Designing a minibinder against a GNAT family acetyltransferase

The binder covers a surface of helices, strands and loops in the C-terminal part of a GNAT family acetyltransferase from Pseudomonadota. All structures and binding outcomes here come from computation, and none has been measured.

Target sequence: MLKVIPARAEHAAQIIAYLSITCYWKEFVEGNSLGQSYQDFMLEWVVMPRLADTRVLVDEQDESRIHGCVIAATTDRLGEMPDYTPHLHPKVMDTFGAWFQFPVSDSVVLELFALDAELRGQGHGATLYQFAEEQARQHGKSAISAFVWACFPDSLITLTRRGLMVRDCISFPAPVTVPLLYMEKNPEYVASKDLFQTQAYLDTRDLLLG

Starting binder: MLNKIGGLSFKELAKLPKEERKKIIKESLQKLFKKEGVDYDEFTDEEVFNVLLAYVLTQKVLEKLQ

Folding the sequences together gives this model.
Amino acid sequence: MLKVIPARAEHAAQIIAYLSITCYWKEFVEGNSLGQSYQDFMLEWVVMPRLADTRVLVDEQDESRIHGCVIAATTDRLGEMPDYTPHLHPKVMDTFGAWFQFPVSDSVVLELFALDAELRGQGHGATLYQFAEEQARQHGKSAISAFVWACFPDSLITLTRRGLMVRDCISFPAPVTVPLLYMEKNPEYVASKDLFQTQAYLDTRDLLLG
Amino acid sequence: MLNKIGGLSFKELAKLPKEERKKIIKESLQKLFKKEGVDYDEFTDEEVFNVLLAYVLTQKVLEKLQ
């Protein structure tokens, strides 16, 4: 039987593997000024600081092997973590600065939401996502947010089913040709003049209704 | 990549007759959802709108990079 448990230090390498598939972390870390290997950088600066904000899906008979993972940390918690950006190569900041500087809503941020493909459609995604909602409730956040690369439609579809809606999109300079979507589930979201006046929203409405 | 549906940009889709446009969008999204193990018919109109918004936004951003 599979269950969701708090992440442990022994899970860190497997969590790094999930992060490596779904994000440009290797590109971020390459050439860092600390001279750390990818594994050491991710362990020290990313995974260990987030361990309390991480849950893993395990078989109750073997808790050392994970089959899925969620990292859901509040914007407050992320702001308290050691800042690795001064250690990144200047070209990384030149390329991805718009992401590092993005004004994320006061929210729980889903930094990782991963499930082994053979387990999809069995309710385990919903169980992992419950942790993000528990974090929002526990820390008084009304919103859950996420960033989704436009080259991964599975993430867009999955998070749409959880109630996250696209609110913004980030472009990056060459050589990055993939936009990054900002998605947010926010029951207090007001369809302001900004939403009604965005050309993308109007063009989408016209495709469906016009 | 979320920048074309049925091999067409959103501007090319917008030029098609309404019924042809709707058919292409539905068929392309059904195929995409099935590939991801998701039943298109379980999505609400609002959820379908969100997926299409991502597609339109992606294309608008890519056009700015040109």

Each mutant is built on, and compared with, the working design, meaning the best binder so far. Residues numbered up to 66 belong to the binder, and all higher numbers to the target.

1. Q: What does Phe33Ile/Ala54Ile do to the starting binder?

A: The modelled interaction gets much weaker, and no reliable pose emerges. Phe33, in helix 2, rested on target Ile157, and Ala54, in helix 3, on Leu156 and Leu181. Isoleucine may be too bulky at 54, though losing the ring at 33 could also matter.

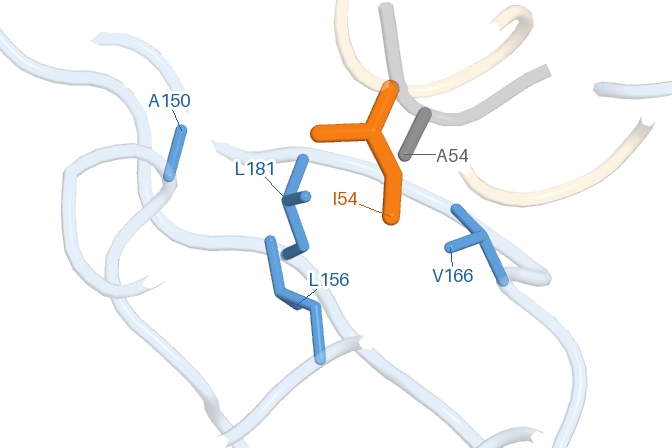
Ala54Ile near target Leu156, Val166 and Leu181, with the old side chain gray, the new one orange and target residues blue. Only one of the repeated predictions is pictured each time, with dashes for its possible hydrogen bonds; the text follows the consensus of the predictions, so the two can differ.

2. Q: How does Leu2Ala/Asn50Glu fare?

A: It greatly weakens the modelled interaction. Leu2, in the N-terminal loop, touched target Ala150 and Leu156 and made a backbone hydrogen bond with Ala150; alanine holds no lasting contact. In helix 3, Asn50 hydrogen-bonded to Thr160 and the backbone of Leu164 and Val166. Glutamate keeps only the Val166 bond, plausibly because its side chain cannot donate as an amide does.

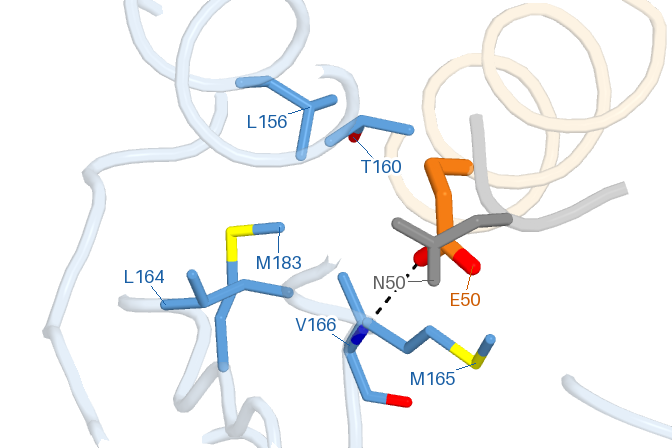
Asn50Glu with target Thr160, Leu164, Met165 and Val166.

3. Q: What follows from Val51Thr/Thr58Phe, both in helix 3?

A: The modelled interaction is far weaker, with no dependable placement of the binder. Val51 only grazed target Leu156 and Thr160, while Thr58 sat against Ala150 and Pro179. A phenyl ring may not fit there, but the added polarity at 51 is not ruled out.

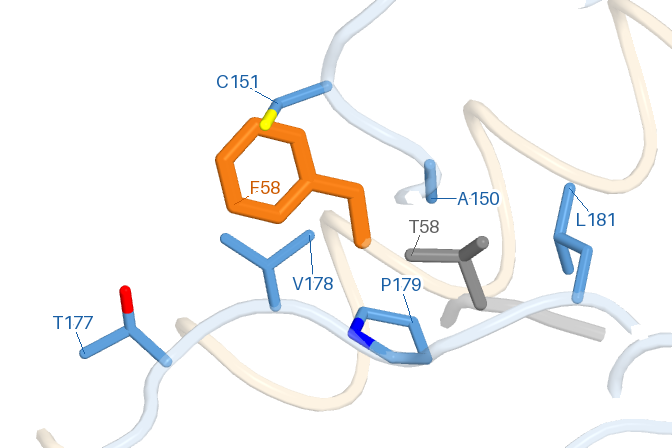
Thr58Phe near target Ala150, Pro179 and Leu181.

4. Q: What happens with Glu36Met/Glu42Asn?

A: The modelled interaction weakens sharply. Met36, in helix 2, removes a negative charge beside target Asp154 and adds contact with Pro153, while loop position 42 still just brushes Arg161. These local effects do not explain the result. Farther off, Leu2 loses its hold on Ala150 and Leu156.

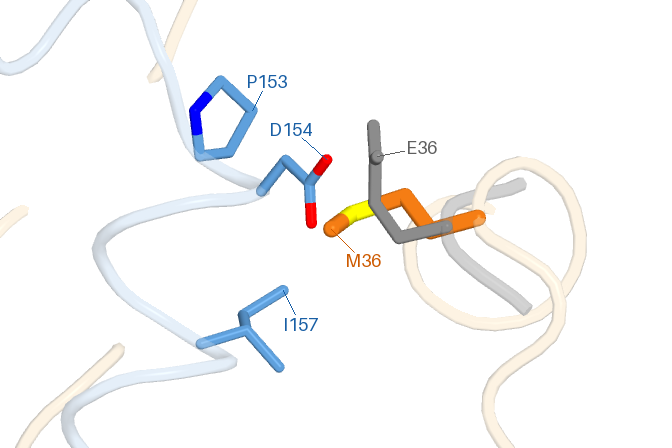
Glu36Met beside target Pro153, Asp154 and Ile157.

5. Q: What is the effect of Asn50Arg/Leu52Asn?

A: A much weaker modelled interaction results, without a trustworthy pose. Arginine is probably too long to reproduce the hydrogen bonds of Asn50 around target Thr160. Asparagine also puts a polar group where Leu52, in helix 3, met hydrophobic Leu208. Either could be responsible.

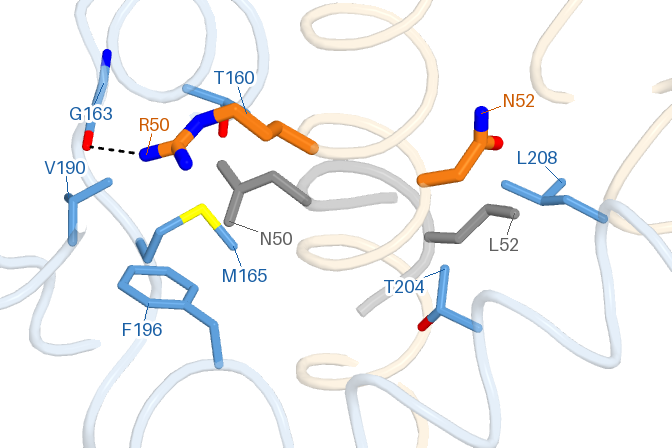
Asn50Arg/Leu52Asn with target Thr160, Met165, Thr204 and Leu208.

6. Q: How does the binder respond to Lys18Ile/Leu32Tyr, both in helix 2?

A: The modelled interaction gets far weaker. Lys18 hydrogen-bonded to the backbone of target Leu209; isoleucine, which has no side-chain donor, instead leans on Leu208 and Leu209. Tyr32 keeps the leucine's contact with Pro153 but loses Ile157. The binder also shifts, and Leu2 leaves Ala150.

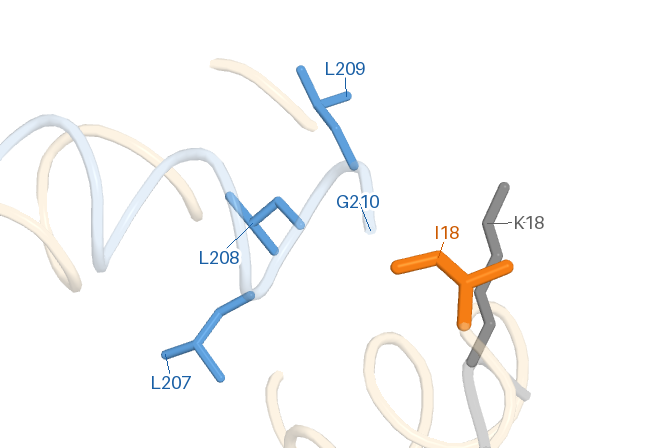
Lys18Ile near target Leu208, Leu209 and Gly210, with the old binder overlaid on the new pose.

7. Q: What comes of Ala14Ile/Leu52Phe?

A: The modelled interaction gets weaker. In helix 1, Ala14 scarcely reached target Leu207, whereas isoleucine meets both it and Asp206. Phe52 extends from Leu208 to Thr204 and Leu207. Yet Met1 loses Val178 and Leu2 loses Ala150, so added bulk here may unseat the binder's N-terminus.

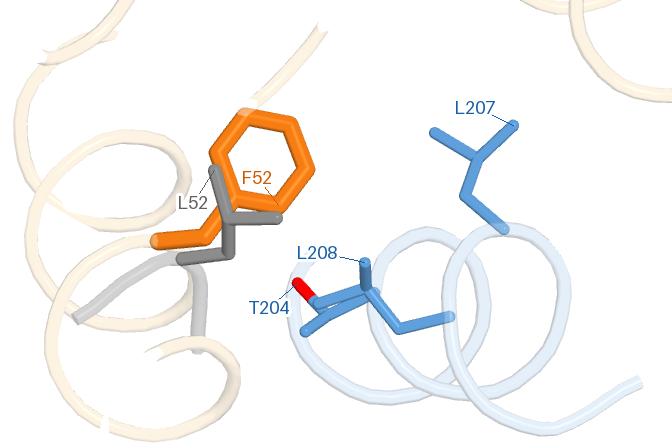
Leu52Phe with target Thr204, Leu207 and Leu208.

8. Q: Where does Phe43Trp/Phe49Tyr lead?

A: It leads to a far weaker modelled interaction. Loop residue 43 keeps target Ile157 but gives up Arg161. In helix 3, Tyr49 retains the phenylalanine's contacts with Tyr201, Thr204, Arg205 and Leu208 and adds Met165. Leu2 again parts from Ala150. The larger rings may fit less well, though their effects cannot be separated.

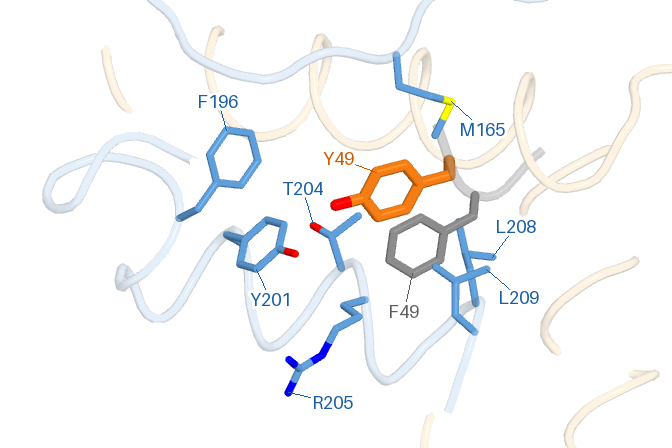
Phe49Tyr among target Met165, Tyr201, Thr204, Arg205 and Leu208.

9. Q: What does Thr58Gly/Leu62Ile do late in helix 3?

A: It weakens the modelled interaction. Both original residues lay against target Pro179, and Thr58 also met Ala150. Glycine hardly reaches Pro179, and Ile62 merely skims Thr177. The loss of hydrophobic cover on this loop is a likely cost, and the Leu2 backbone bond disappears too.

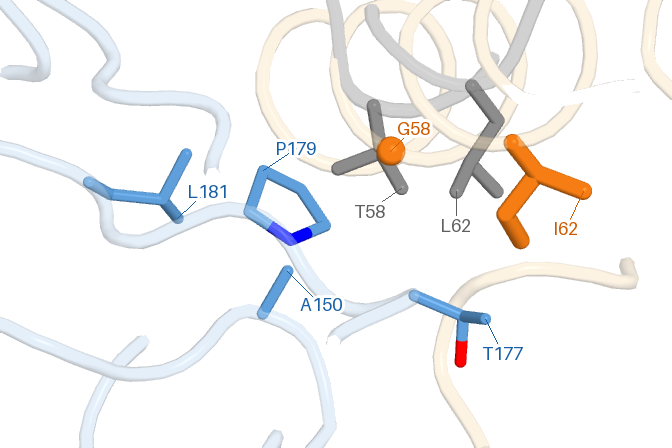
Thr58Gly/Leu62Ile near target Ala150, Thr177 and Pro179.

10. Q: How does Phe49Met/Lys60Leu compare?

A: The modelled interaction is weaker. Met49 keeps target Tyr201 and Arg205 and gains Leu209, but loses Thr204 and Leu208. Lys60, in helix 3, formed a salt bridge with Asp203, which uncharged leucine cannot replace. The pose moves, and Leu2 loses its bond to Ala150.

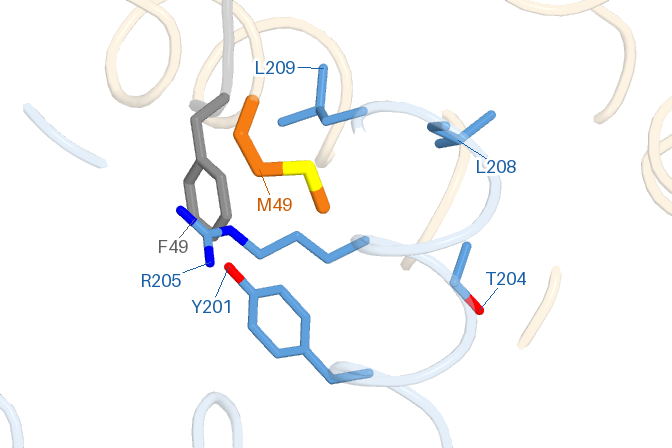
Phe49Met among target Tyr201, Thr204, Arg205, Leu208 and Leu209.

11. Q: What results from Glu36Ser/Leu53Ala?

A: The modelled interaction is essentially unchanged, so the starting binder remains the working design. Serine replaces the like-charge pairing with target Asp154 by a hydrogen bond. Ala53, in helix 3, keeps Thr204 but loses Ala200 and Tyr201. A gain and a loss may cancel, or both may matter little.

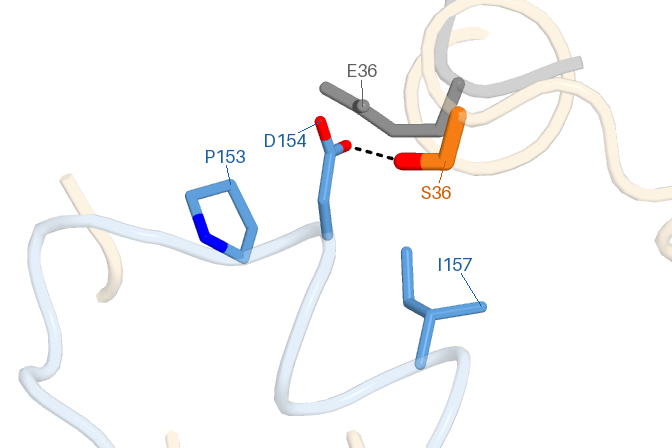
Glu36Ser beside target Pro153, Asp154 and Ile157.

12. Q: What happens with Lys18Trp/Asn50Leu?

A: The modelled interaction weakens greatly, and no credible pose is found. Leucine resembles asparagine in size, but its side chain cannot hydrogen-bond to target Thr160 or the nearby backbone. That suggests polarity matters at 50, although a bulky tryptophan near Leu209 and Gly210 could also interfere.

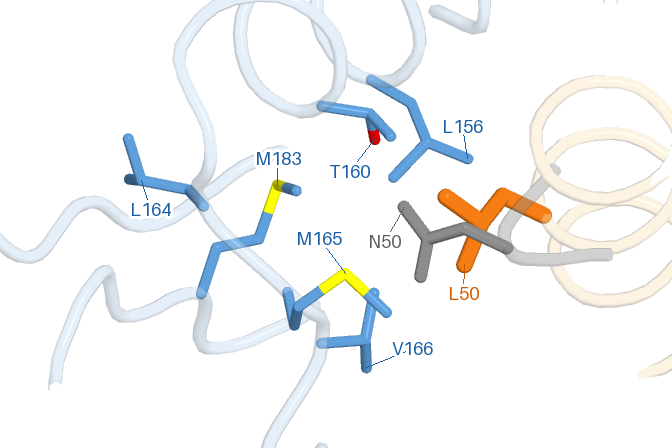
Asn50Leu with target Thr160, Leu164, Met165 and Val166.

13. Q: What is the effect of Leu2Met/Glu36Gln?

A: The modelled interaction becomes much weaker. Met2 does not stay against target Ala150 and Leu156, and Gln36 does not stay against Asp154 and Ile157. Binder Tyr40 and Glu42 pick up contacts with Arg161. The contacts do not reveal why such conservative changes cost so much.

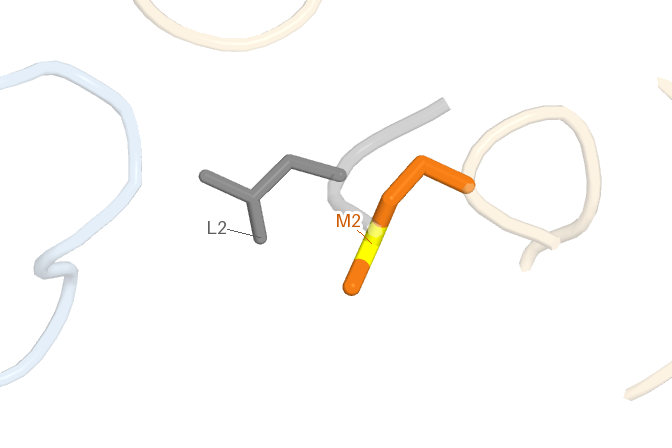
Leu2Met with the old binder overlaid on the new pose and no target residue near enough to draw.

14. Q: What is the effect of Leu2Met/Ala54Gly?

A: The modelled interaction gets stronger, and this mutant becomes the working design. Met2 keeps the backbone bond to target Ala150 and the contact with Leu156, and also reaches Pro153 and Leu181. Gly54 only lightly touches Leu156, Val166 and Leu181. Since Met2 was detached in mutant 13, glycine may make room for it here, but neither change was tested alone.

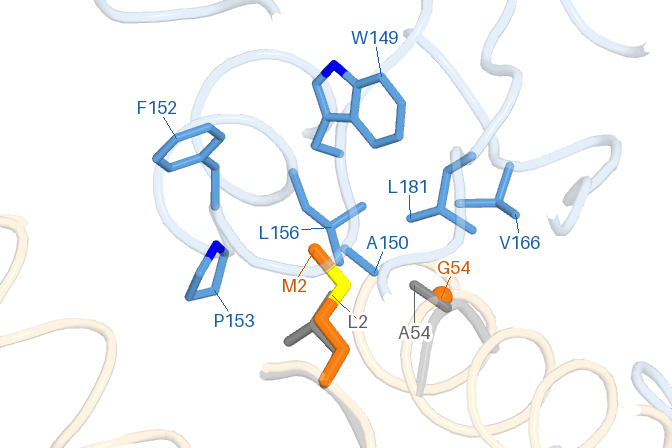
Leu2Met/Ala54Gly with target Ala150, Pro153, Leu156 and Leu181.

15. Q: What does Val38Phe/Leu65Val do to the working design?

A: It strengthens the modelled interaction, and both changes are kept. Loop residue Val38 had moved from target Ile157 to Arg161 in mutant 14; phenylalanine now lies on Ile157 and Thr158. In helix 3, Val65 largely gives up the leucine's contact with Ser171. Lys18 also loses its bond to Leu209. The ring's hydrophobic packing is a plausible source of the gain, though it was not isolated.

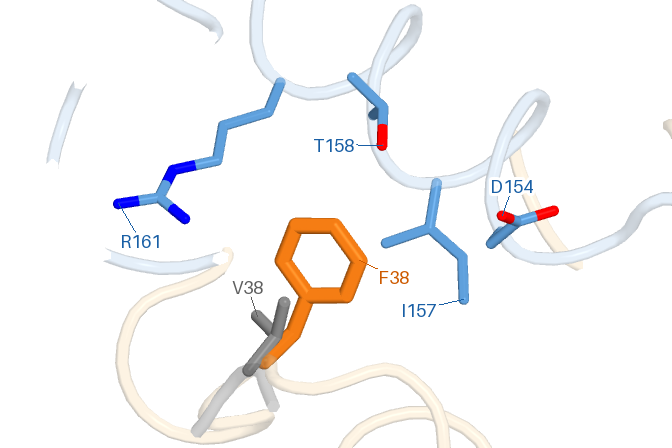
Val38Phe near target Asp154, Ile157, Thr158 and Arg161.

The best design overall carries Leu2Met/Val38Phe/Ala54Gly/Leu65Val. Its modelled interaction is much stronger than that of the starting binder, and its interface is predicted with confidence.

Final binder: MMNKIGGLSFKELAKLPKEERKKIIKESLQKLFKKEGFDYDEFTDEEVFNVLLGYVLTQKVLEKVQ

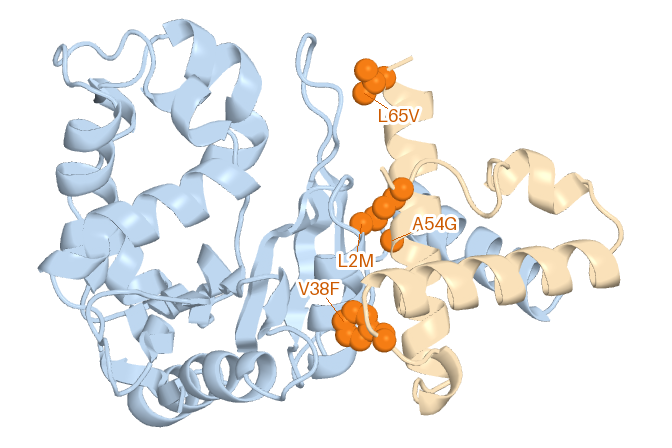
The final complex, with the target pale blue, the binder pale orange and side chains that differ from the start as orange spheres.

What does this target want from a binder? Every mutant paired two changes, so preferences at single positions are inferences. The predictions favor an N-terminus hydrogen-bonded to the backbone of target Ala150, a link lost in every weaker mutant that had a usable pose. They favor Met2 together with Gly54 over target Leu156 and Leu181, and hydrophobic side chains at 32, 33, 38 and 43 around target Ile157.

Along helix 3, they favor keeping the amide of Asn50 for target Thr160 and the adjacent backbone, Phe49 and Leu52 against the target's C-terminal helix, Thr58 and Leu62 on Pro179, and a positive Lys60 near Asp203. They argue against replacing Asn50, adding bulk at 54, making 58 much larger or smaller, or enlarging the rings at 43 and 49. Removing the negative charge at 36 brought no predicted gain in any pairing tried, and extra local contacts are best avoided when they come at the cost of the N-terminal anchor.